# Tuning an antibody Fv against Bacillus subtilis SCP1

The target is the SPbeta prophage-derived stress response protein SCP1: MEFKVGQDVSEIWNIHGSILPEVLMYMFPRSDESYDWEFVNDNGRHIFTAWRKSEPIPTLEEIEKAAIELEEKKNAPKPKTLEERVADLEKQVAYLTSKVEGTN

The starting antibody Fv is: VH: EVQLVQSGAEVKKPGASVKVSCKASGYTKKSYIFHWVRQAPGQGLEWIGYIRPLSGTATYRRKFQGRVTMTADTSTSTVYMELSSLRSEDTAVYYCARENRRPLSERYWGQGTLVTVSS VL: DVQVTQSPSSLSASVGDRVTITCRSSQSIQGYGSKNRLSWYLHKPGKAPQLLIYEASYRASGVPDRFSGSGSGTDFTLTISSLQPEDFATYYCQQSTYHTYTFGQGTKVEIK

The predicted pose of the binder on its target:
């Protein structure tokens, strides 16, 4: 399957836990999704109907790679907040304090 | 203010080519899409195609594929449409138009260029 | 190519009348996020076309409130709530959801 204007893209609409427009926004984050590309949803069929960016249409391989990267980003552990880091340190201090008291 | 100024009227014989220009004031650094639309006498508006001047890429209506070429000269802010193998039914007023991405509420049109094809 | 067909092809009306023009596309033009890239234009002889409505229902800059658009998917309507003398023109719908843009055949509005 080629990724080109006019193509039925239903088979790749759901791709690695994202939908195709979401992957395109990840690849081109300064895009205007309501203008720069267009897909029609006709009773469950998804058709790629327009590409209005100056950049070339990405290849299917590039889209799949981006979808995998996006999935990994979505599944990555969230960075801890400052409050969560303080709580972890307080637990570590309490544990270490209990070990010092227990041994001496 | 954006203005699109087109080249003057042309009279051509069947089989010839015509090249219409459209100069856009204030266009130098942005990626806009420029359309060409025509209206033959007694007929409706007919979309011919569009060009993206920065990349030079164009998309044409199927019926014109092979006879139309759109080009752009970004140094002069001018887009061109060339139609070859002219026929009498190509007699029309030809318009260029700039499609704004933002705001979508605005469109800019040239004044039109009459092309007459007669034997 | 997606075809758009207007009805009626022409009509006669008096100043003050409510005028309704319909546009039907051969395929759905409802895009992602429920956006319908359907525009309405007014065209008078010797003038460039004038955008009236974009995205099916939004008035273009400077367009009077008497013009309104509605519809989604395949069926769209332009309404002029109270026809004025300057509204004699041919009206066109145009789809731009698909990259090969398409105009309707036009509706000529004439005054009685």
């Amino acid at each position: 399957m080629e990724f080109k204007v006019g193509q039925d893209v239903s088979e790749i609409w759901n791709i690695h836990g994202s939908i195709l427009p979401e992957v395109l926004m990840y690849m081109f984050p300064r895009s205007d999704e309501s203008y720069d590309w267009e897909f029609v949803n006709d009773n469950g069929r998804h058709i790629f109907t327009a590409w209005r960016k100056s950049e070339p249409i990405p290849t299917l391989e590039e889209i799949e790679k981006a979808a995998i990267e996006l999935e990994e980003k979505k599944n990555a552990p969230k960075p801890k907040t400052l409050e969560e880091r303080v709580a972890d340190l307080e637990k570590q201090v309490a544990y270490l304090t209990s070990k010092v008291e227990g041994t001496n | 203010e954006v203005q699109l100024v087109q080249s003057g009227a042309e009279v051509k014989k069947p089989g010839a080519s015509v090249k219409v220009s459209c100069k856009a004031s204030g266009y130098t650094k942005k990626s806009y899409i420029f359309h060409w639309v025509r209206q033959a006498p007694g007929q409706g508006l007919e979309w011919i195609g569009y060009i993206r001047p920065l990349s030079g890429t164009a998309t044409y209506r199927r019926k014109f594929q092979g006879r139309v070429t759109m080009t752009a000269d970004t140094s002069t802010s001018t887009v061109y449409m060339e139609l070859s193998s002219l026929r009498s039914e190509d007699t029309a007023v030809y318009y260029c138009a700039r499609e704004n991405r933002r705001p979508l509420s605005e469109r800019y049109w040239g004044q039109g260029t009459l092309v007459t094809v007669s034997s | 190519d997606v075809q758009v067909t207007q009805s009626p092809s022409s009509l006669s009306a008096s100043v003050g009348d409510r005028v309704t023009i319909t546009c039907r596309s051969s395929q759905s033009i409802q895009g992602y996020g429920s956006k319908n890239r359907l525009s309405w234009y007014l065209h008078k002889p010797g003038k460039a076309p004038q955008l009236l409505i974009y995205e099916a229902s939004y008035r273009a800059s400077g367009v009077p409130d008497r013009f309104s658009g509605s519809g989604s998917g395949t069926d769209f309507t332009l309404t002029i709530s109270s026809l004025q003398p300057e509204d004699f023109a041919t009206y066109y719908c145009q789809q731009s959801t698909y990259h090969t843009y398409t105009f309707g055949q036009g509706t000529k509005v004439e005054i009685k």

The site combines a strand surface, including target Glu38 to Asp42 and Thr49 to Trp51, with loops carrying target Asp32 to Asp36 and Arg52 to Ser54. The light chain mainly covers the strands and a nearby hydrophobic patch, while the heavy chain meets the two loops.

Binder residues are labelled heavy or light, and numbering is sequential along each chain. Every structure and effect described here comes from computational prediction rather than measurement.

## Trial 1

Changing light Gln30 to Leu and light Gly31 to Ala leaves predicted binding about the same. Before and after, both CDR-L1 positions only graze the strand around target Val40, which may explain the indifference. The starting Fv remains the working design.

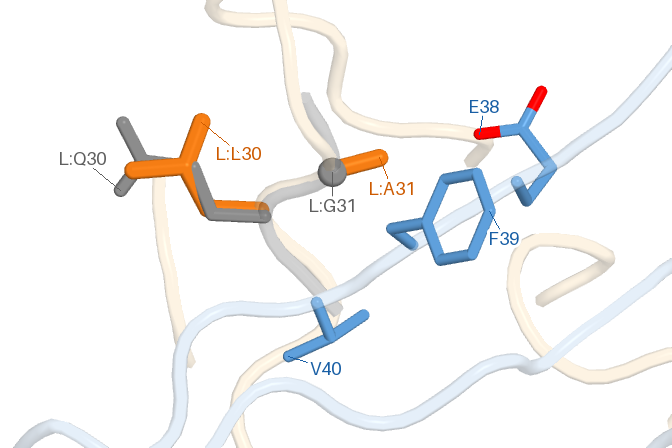
Light Gln30 to Leu and Gly31 to Ala by target Glu38, Phe39 and Val40, with old side chains gray, new ones orange and target residues blue. The close-ups each come from a single predicted structure, whose polar contacts are dashed; the text counts only contacts that most of the models share.

## Trial 2

Light Gly31 to Lys with light Tyr98 to Thr ranks far lower. Light Tyr98 rests against target Val40 and Thr49, a surface that threonine would probably cover poorly. However, the variant has no reliable placement, and either change could be responsible.

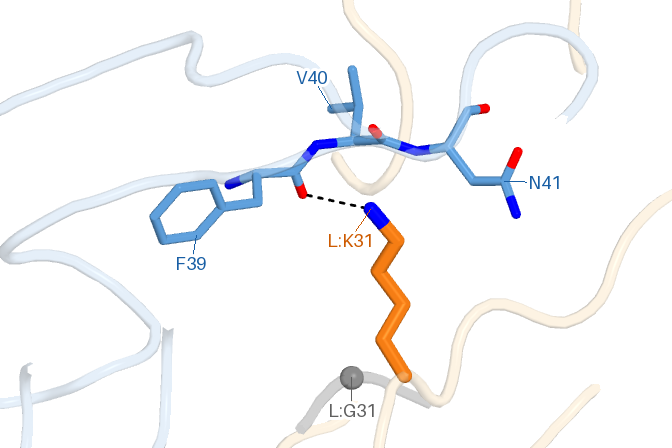
Light Gly31 to Lys near target Phe39, Val40 and Asn41, with the old binder overlaid on the new pose.

## Trial 3

Light Tyr32 to Leu makes little difference to the ranking. The tyrosine lies against target Trp13, Ile19, Pro21 and Glu33. Leucine contacts target Pro21 and Phe39, keeping the backbone hydrogen bond to Glu38 but losing the one to Phe39. A smaller hydrophobic group seems adequate, though the working design keeps tyrosine.

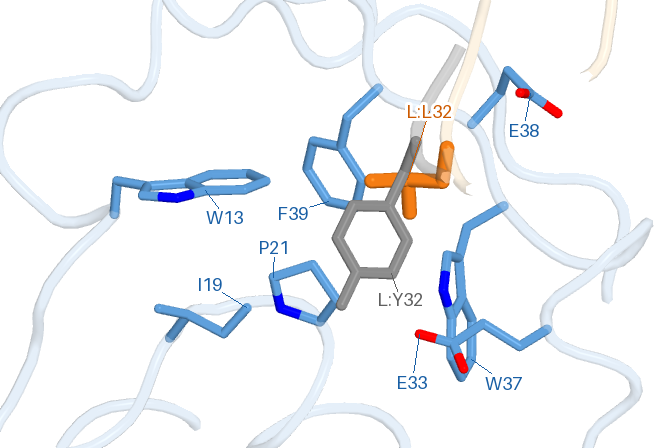
Light Tyr32 to Leu among target Trp13, Ile19, Pro21 and Phe39.

## Trial 4

Light Tyr32 to Asn is predicted to destabilize the complex severely, leaving no dependable binding geometry. Asparagine is close to leucine in size but polar, so the contrast suggests that the patch around target Pro21 needs a hydrophobic partner.

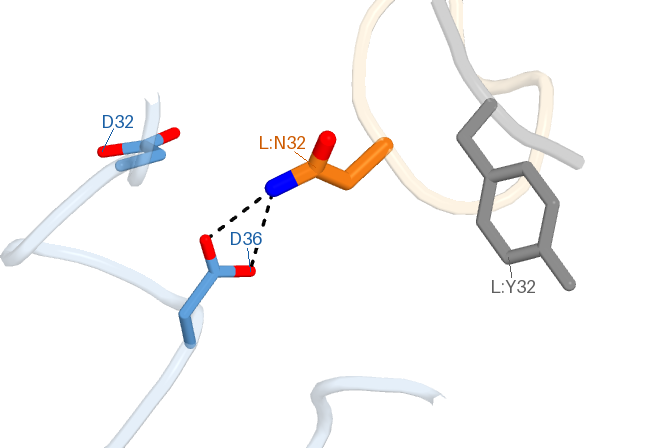
Light Tyr32 to Asn with target Asp32 and Asp36, the old binder superimposed on the new pose.

## Trial 5

Together, light Tyr32 to Trp, Arg37 to His and Thr97 to Leu rank far lower. Tryptophan might crowd the hydrophobic patch, and histidine would probably lose light Arg37's salt bridge to target Glu38. With the docking uncertain, both remain guesses.

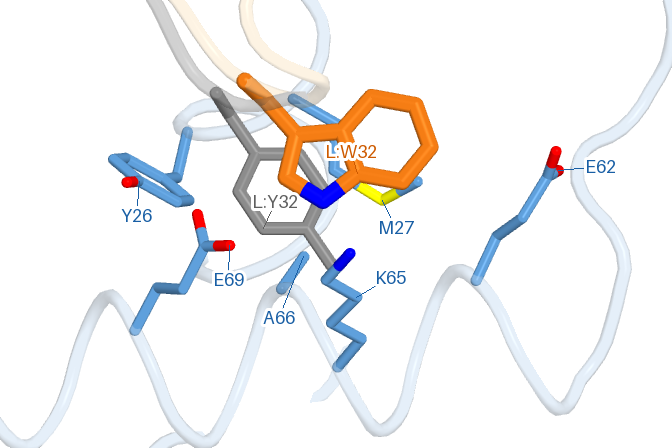
Light Tyr32 to Trp with target Tyr26, Met27 and Glu62, the old binder overlaid on the new pose.

## Trial 6

Heavy Arg52 to Asp, heavy Arg102 to Lys and light Gly31 to Ala leave the ranking essentially level. The aspartate gives up a hydrogen bond to the target Lys53 backbone, while the lysine preserves the salt bridge to target Asp32. Heavy Glu99 trades target Tyr35 for a salt bridge to target Arg52, possibly compensating. Nothing is carried forward.

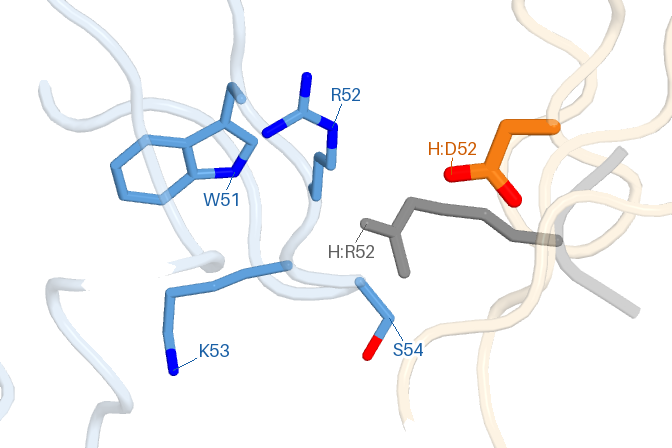
Heavy Arg52 to Asp beside target Trp51, Arg52, Lys53 and Ser54.

## Trial 7

Combining heavy Ile33 to Asp, heavy Arg102 to Tyr and light His99 to Leu is expected to hurt badly. The original residues contact target Arg52, Asp32 and Val5, respectively. Tyrosine cannot keep the salt bridge to target Asp32, but no trustworthy structure emerges to locate the fault.

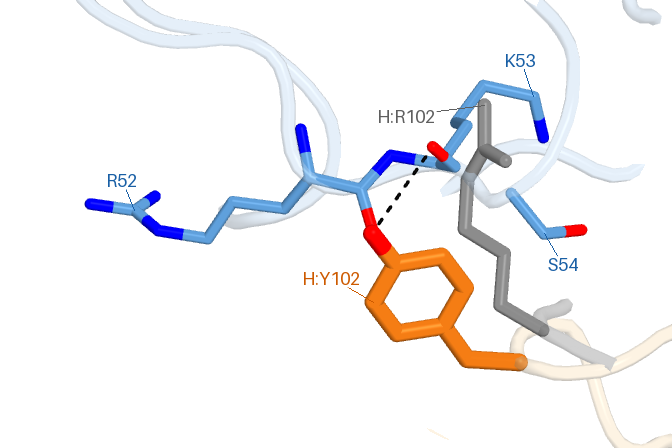
Heavy Arg102 to Tyr with target Arg52, Lys53 and Ser54, the old binder aligned to the new pose.

## Trial 8

Heavy Ile33 to Phe, heavy Glu99 to Asp and light Gln30 to Leu are predicted to impair binding greatly. The new arrangement is unresolved. Plausibly, phenylalanine crowds target Arg52, or the shorter aspartate misses heavy Glu99's hydrogen bond to target Tyr35.

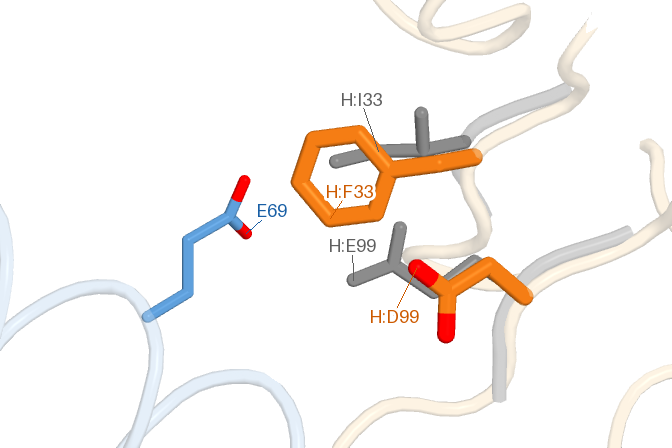
Heavy Ile33 to Phe and Glu99 to Asp with target Glu69, the old binder overlaid on the new pose.

## Trial 9

Heavy Ser55 to Asp ranks far higher and becomes the working design. Either residue at this CDR-H2 position only brushes target Ser54, and light Arg37 actually loses its salt bridge to target Glu38, so the contacts do not explain the gain. A negative charge may suit the loop bearing target Arg52 and Lys53.

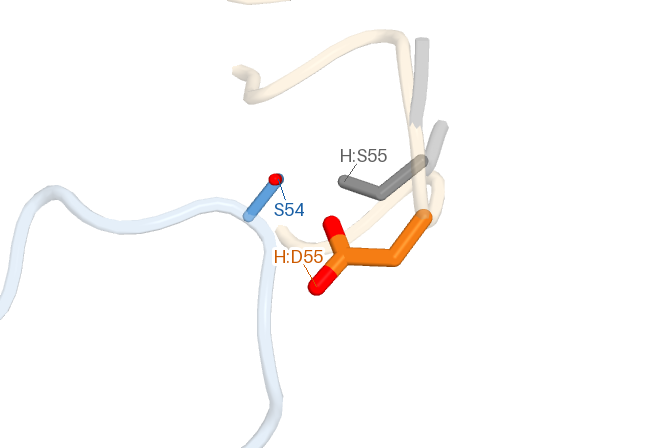
Heavy Ser55 to Asp next to target Ser54.

## Trial 10

With light Gln30 to Met and Lys35 to Gln, the Fv is predicted to bind much more weakly and cannot be placed reliably. Light Lys35 normally leans on target Ser34 in an acidic loop, so losing its charge could matter, although that change is not isolated.

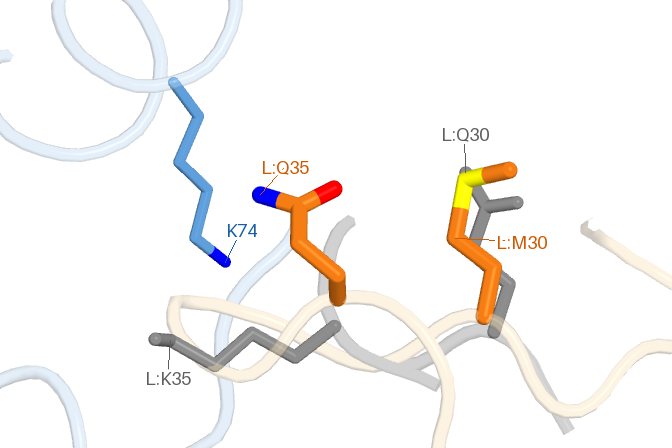
Light Gln30 to Met and Lys35 to Gln with target Lys74, the old binder superimposed on the new pose.

## Trial 11

Heavy Ile33 to His is predicted to destabilize the complex sharply. Histidine keeps the contact with target Arg52 and adds packing and a hydrogen bond to target Tyr35. Meanwhile, heavy Arg101 loses its salt bridge to target Asp32, and heavy Leu54 leaves target Ser54. Those losses may outweigh the local gain.

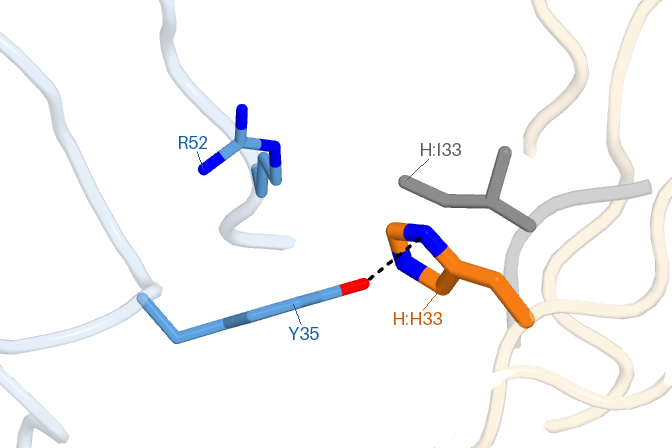
Heavy Ile33 to His with target Tyr35 and Arg52.

## Trial 12

Heavy Leu104 to His, light Thr97 to Ala and light His99 to Tyr are predicted to improve binding, and all three enter the working design.

Both CDR-L3 positions keep their backbone hydrogen bonds to target Thr49, while light residue 99 shifts its packing from target Val5 to Ala50. Heavy residue 104 lets go of target Tyr35, heavy Ile33 moves onto that ring, and heavy Tyr50 gains packing and a hydrogen bond with target Arg52. The benefit may come from this broader rearrangement.

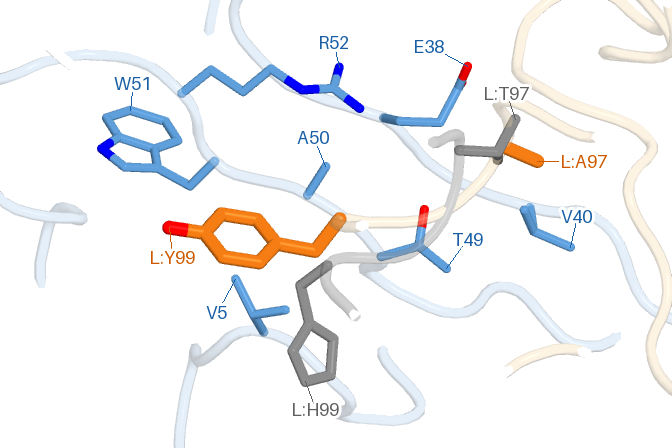
Light His99 to Tyr and Thr97 to Ala around target Val5, Thr49, Ala50 and Arg52.

## Trial 13

Light Gln30 to Leu and Gly31 to Ala, retried on the current working design, now rank lower. Leucine retains a backbone hydrogen bond to target Asn41, and alanine now presses against target Glu38. Heavy Arg101 loses contacts with target Ser34 and Tyr35, a possible reason why a formerly neutral pair carries a cost here.

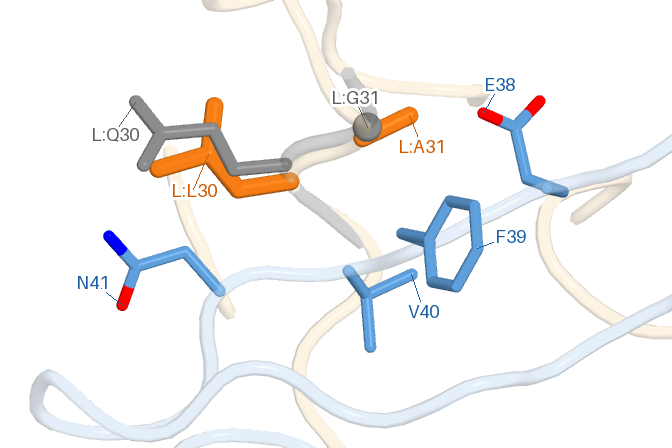
Light Gln30 to Leu and Gly31 to Ala along target Glu38 through Asn41.

## Trial 14

Heavy Ile33 to His with heavy Arg102 to Lys has no clear effect on predicted binding and is not kept. Histidine contacts target Arg52 instead of Tyr35, and lysine loses the salt bridge to target Asp32. New hydrogen bonds from heavy Glu99 and Arg101 to that acidic loop may offset the losses.

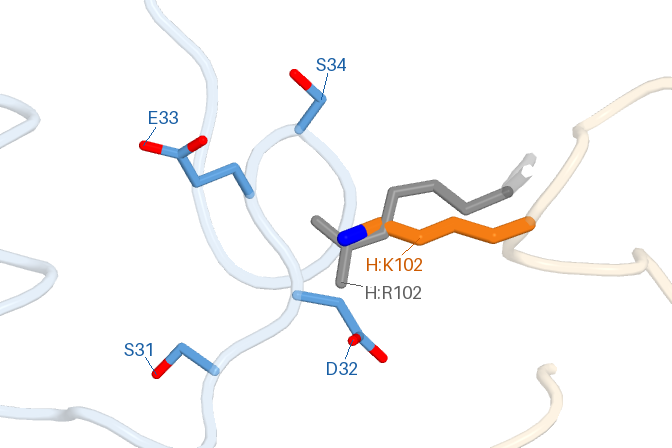
Heavy Arg102 to Lys near target Ser31, Asp32, Glu33 and Ser34.

## Trial 15

Light Gln30 to Leu plus light Tyr99 to Leu is predicted to stabilize the complex, and both join the working design. Light Leu30 keeps the backbone pairing with target Asn41 and adds packing there. Light Leu99 holds target Thr49 and Ala50 as tyrosine does. Leucine seems to suit these backbone-anchored positions, but neither change can claim the gain alone.

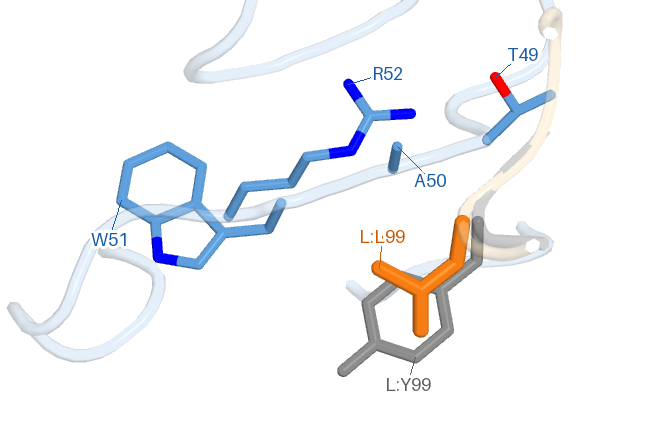
Light Tyr99 to Leu beside target Thr49, Ala50, Trp51 and Arg52.

## Trial 16

Heavy Arg102 to Leu and light Tyr98 to Thr rank far lower, with no credible docking. Heavy Arg102 by now only skims target Ser34, whereas light Tyr98 covers target Val40 and Thr49. As in trial 2, losing the ring is a reasonable but unproven suspect.

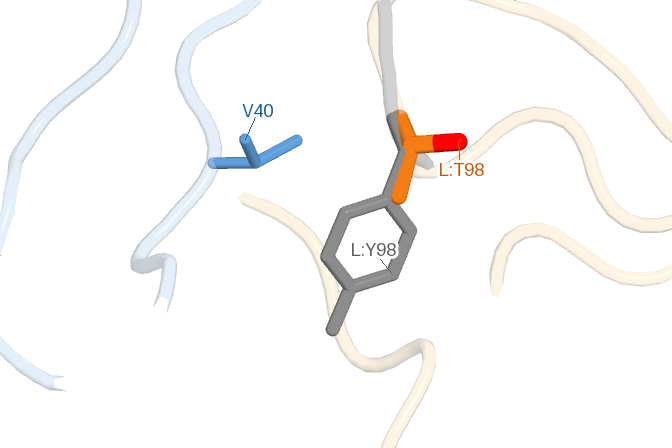
Light Tyr98 to Thr with target Val40, the old binder aligned to the new pose.

## Trial 17

Heavy Ile33 to His, heavy Thr57 to Gln and light Gly31 to Ala are expected to hurt. Histidine adds a hydrogen bond to target Tyr35, glutamine bonds to the backbone of target Lys53 and Ser54, and alanine meets target Glu38. These gains may not repay the packing lost between heavy Tyr50 and target Arg52, and between light Leu30 and target Asn41.

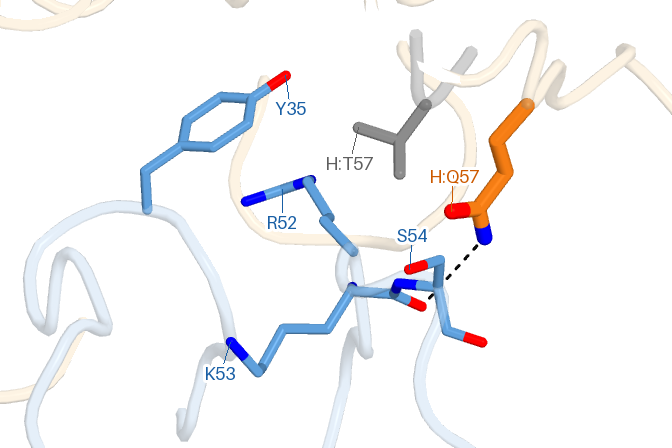
Heavy Thr57 to Gln with target Tyr35, Arg52, Lys53 and Ser54.

## Trial 18

A variant with heavy Ile33 to His, light Gly31 to Ala and light Tyr98 to Arg is predicted to bind more weakly. The arginine still reaches target Thr49 but leaves Val40. Heavy Tyr50 also releases target Arg52, and light Tyr32 loses its backbone hydrogen bond to target Glu38, so the cost may be spread across both chains.

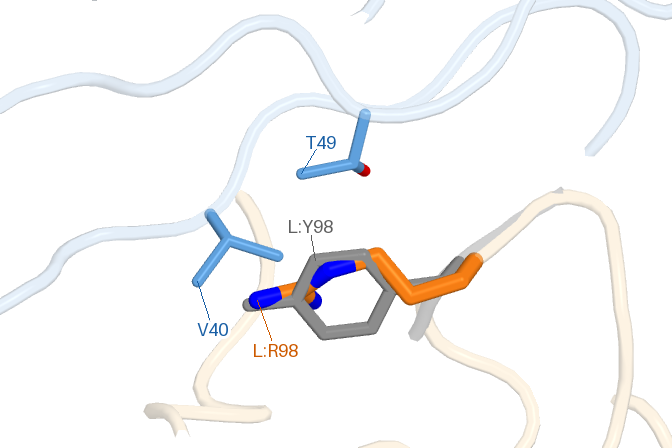
Light Tyr98 to Arg by target Val40 and Thr49.

## The final design and what the target wants

The best design comes from trial 15 and ranks far higher than the start, with a confidently predicted interface. It carries heavy Ser55 to Asp and Leu104 to His, plus light Gln30 to Leu, Thr97 to Ala and His99 to Leu.

Its sequence is: VH: EVQLVQSGAEVKKPGASVKVSCKASGYTKKSYIFHWVRQAPGQGLEWIGYIRPLDGTATYRRKFQGRVTMTADTSTSTVYMELSSLRSEDTAVYYCARENRRPHSERYWGQGTLVTVSS VL: DVQVTQSPSSLSASVGDRVTITCRSSQSILGYGSKNRLSWYLHKPGKAPQLLIYEASYRASGVPDRFSGSGSGTDFTLTISSLQPEDFATYYCQQSAYLTYTFGQGTKVEIK

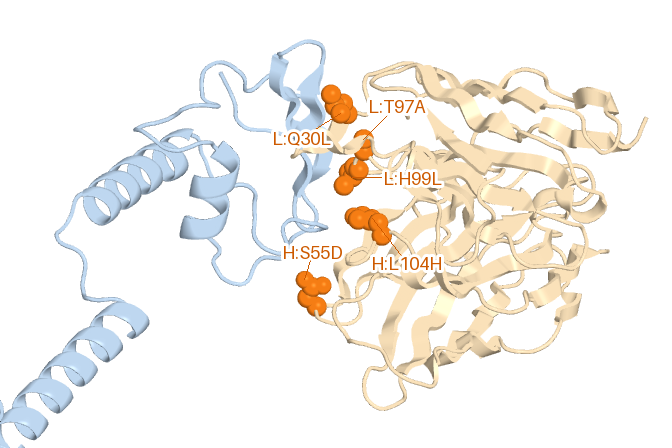
The whole final complex, with the target pale blue, the binder pale orange and side chains that differ from the start as orange spheres.

The predictions favor a light chain that grips the target's strands through backbone hydrogen bonds: light Leu30 to target Asn41, light Tyr32 to target Glu38 and Phe39, and light Ala97 and Leu99 to target Thr49. Light position 32 appears to need hydrophobic surface, with tyrosine or leucine acceptable and asparagine strongly disfavored. Light Tyr98 over target Val40 and light Arg37 opposite target Glu38 look worth keeping, though their replacements appear only in combinations.

On the heavy chain, the favored arrangement surrounds target Tyr35 with heavy Ile33, Tyr50 and Arg52. Heavy Tyr50 also holds target Arg52, heavy Arg52 pairs with target Asp36, and heavy Arg101 bonds to target Ser34. Aspartate at heavy position 55 is the clearest single improvement despite its marginal contact.

The predictions argue against replacing heavy Ile33 with polar or bulkier residues, or enlarging light Gly31, since no variant doing so ranks higher. Overall, they favor preserving backbone pairing and nonpolar packing over adding side-chain hydrogen bonds at their expense.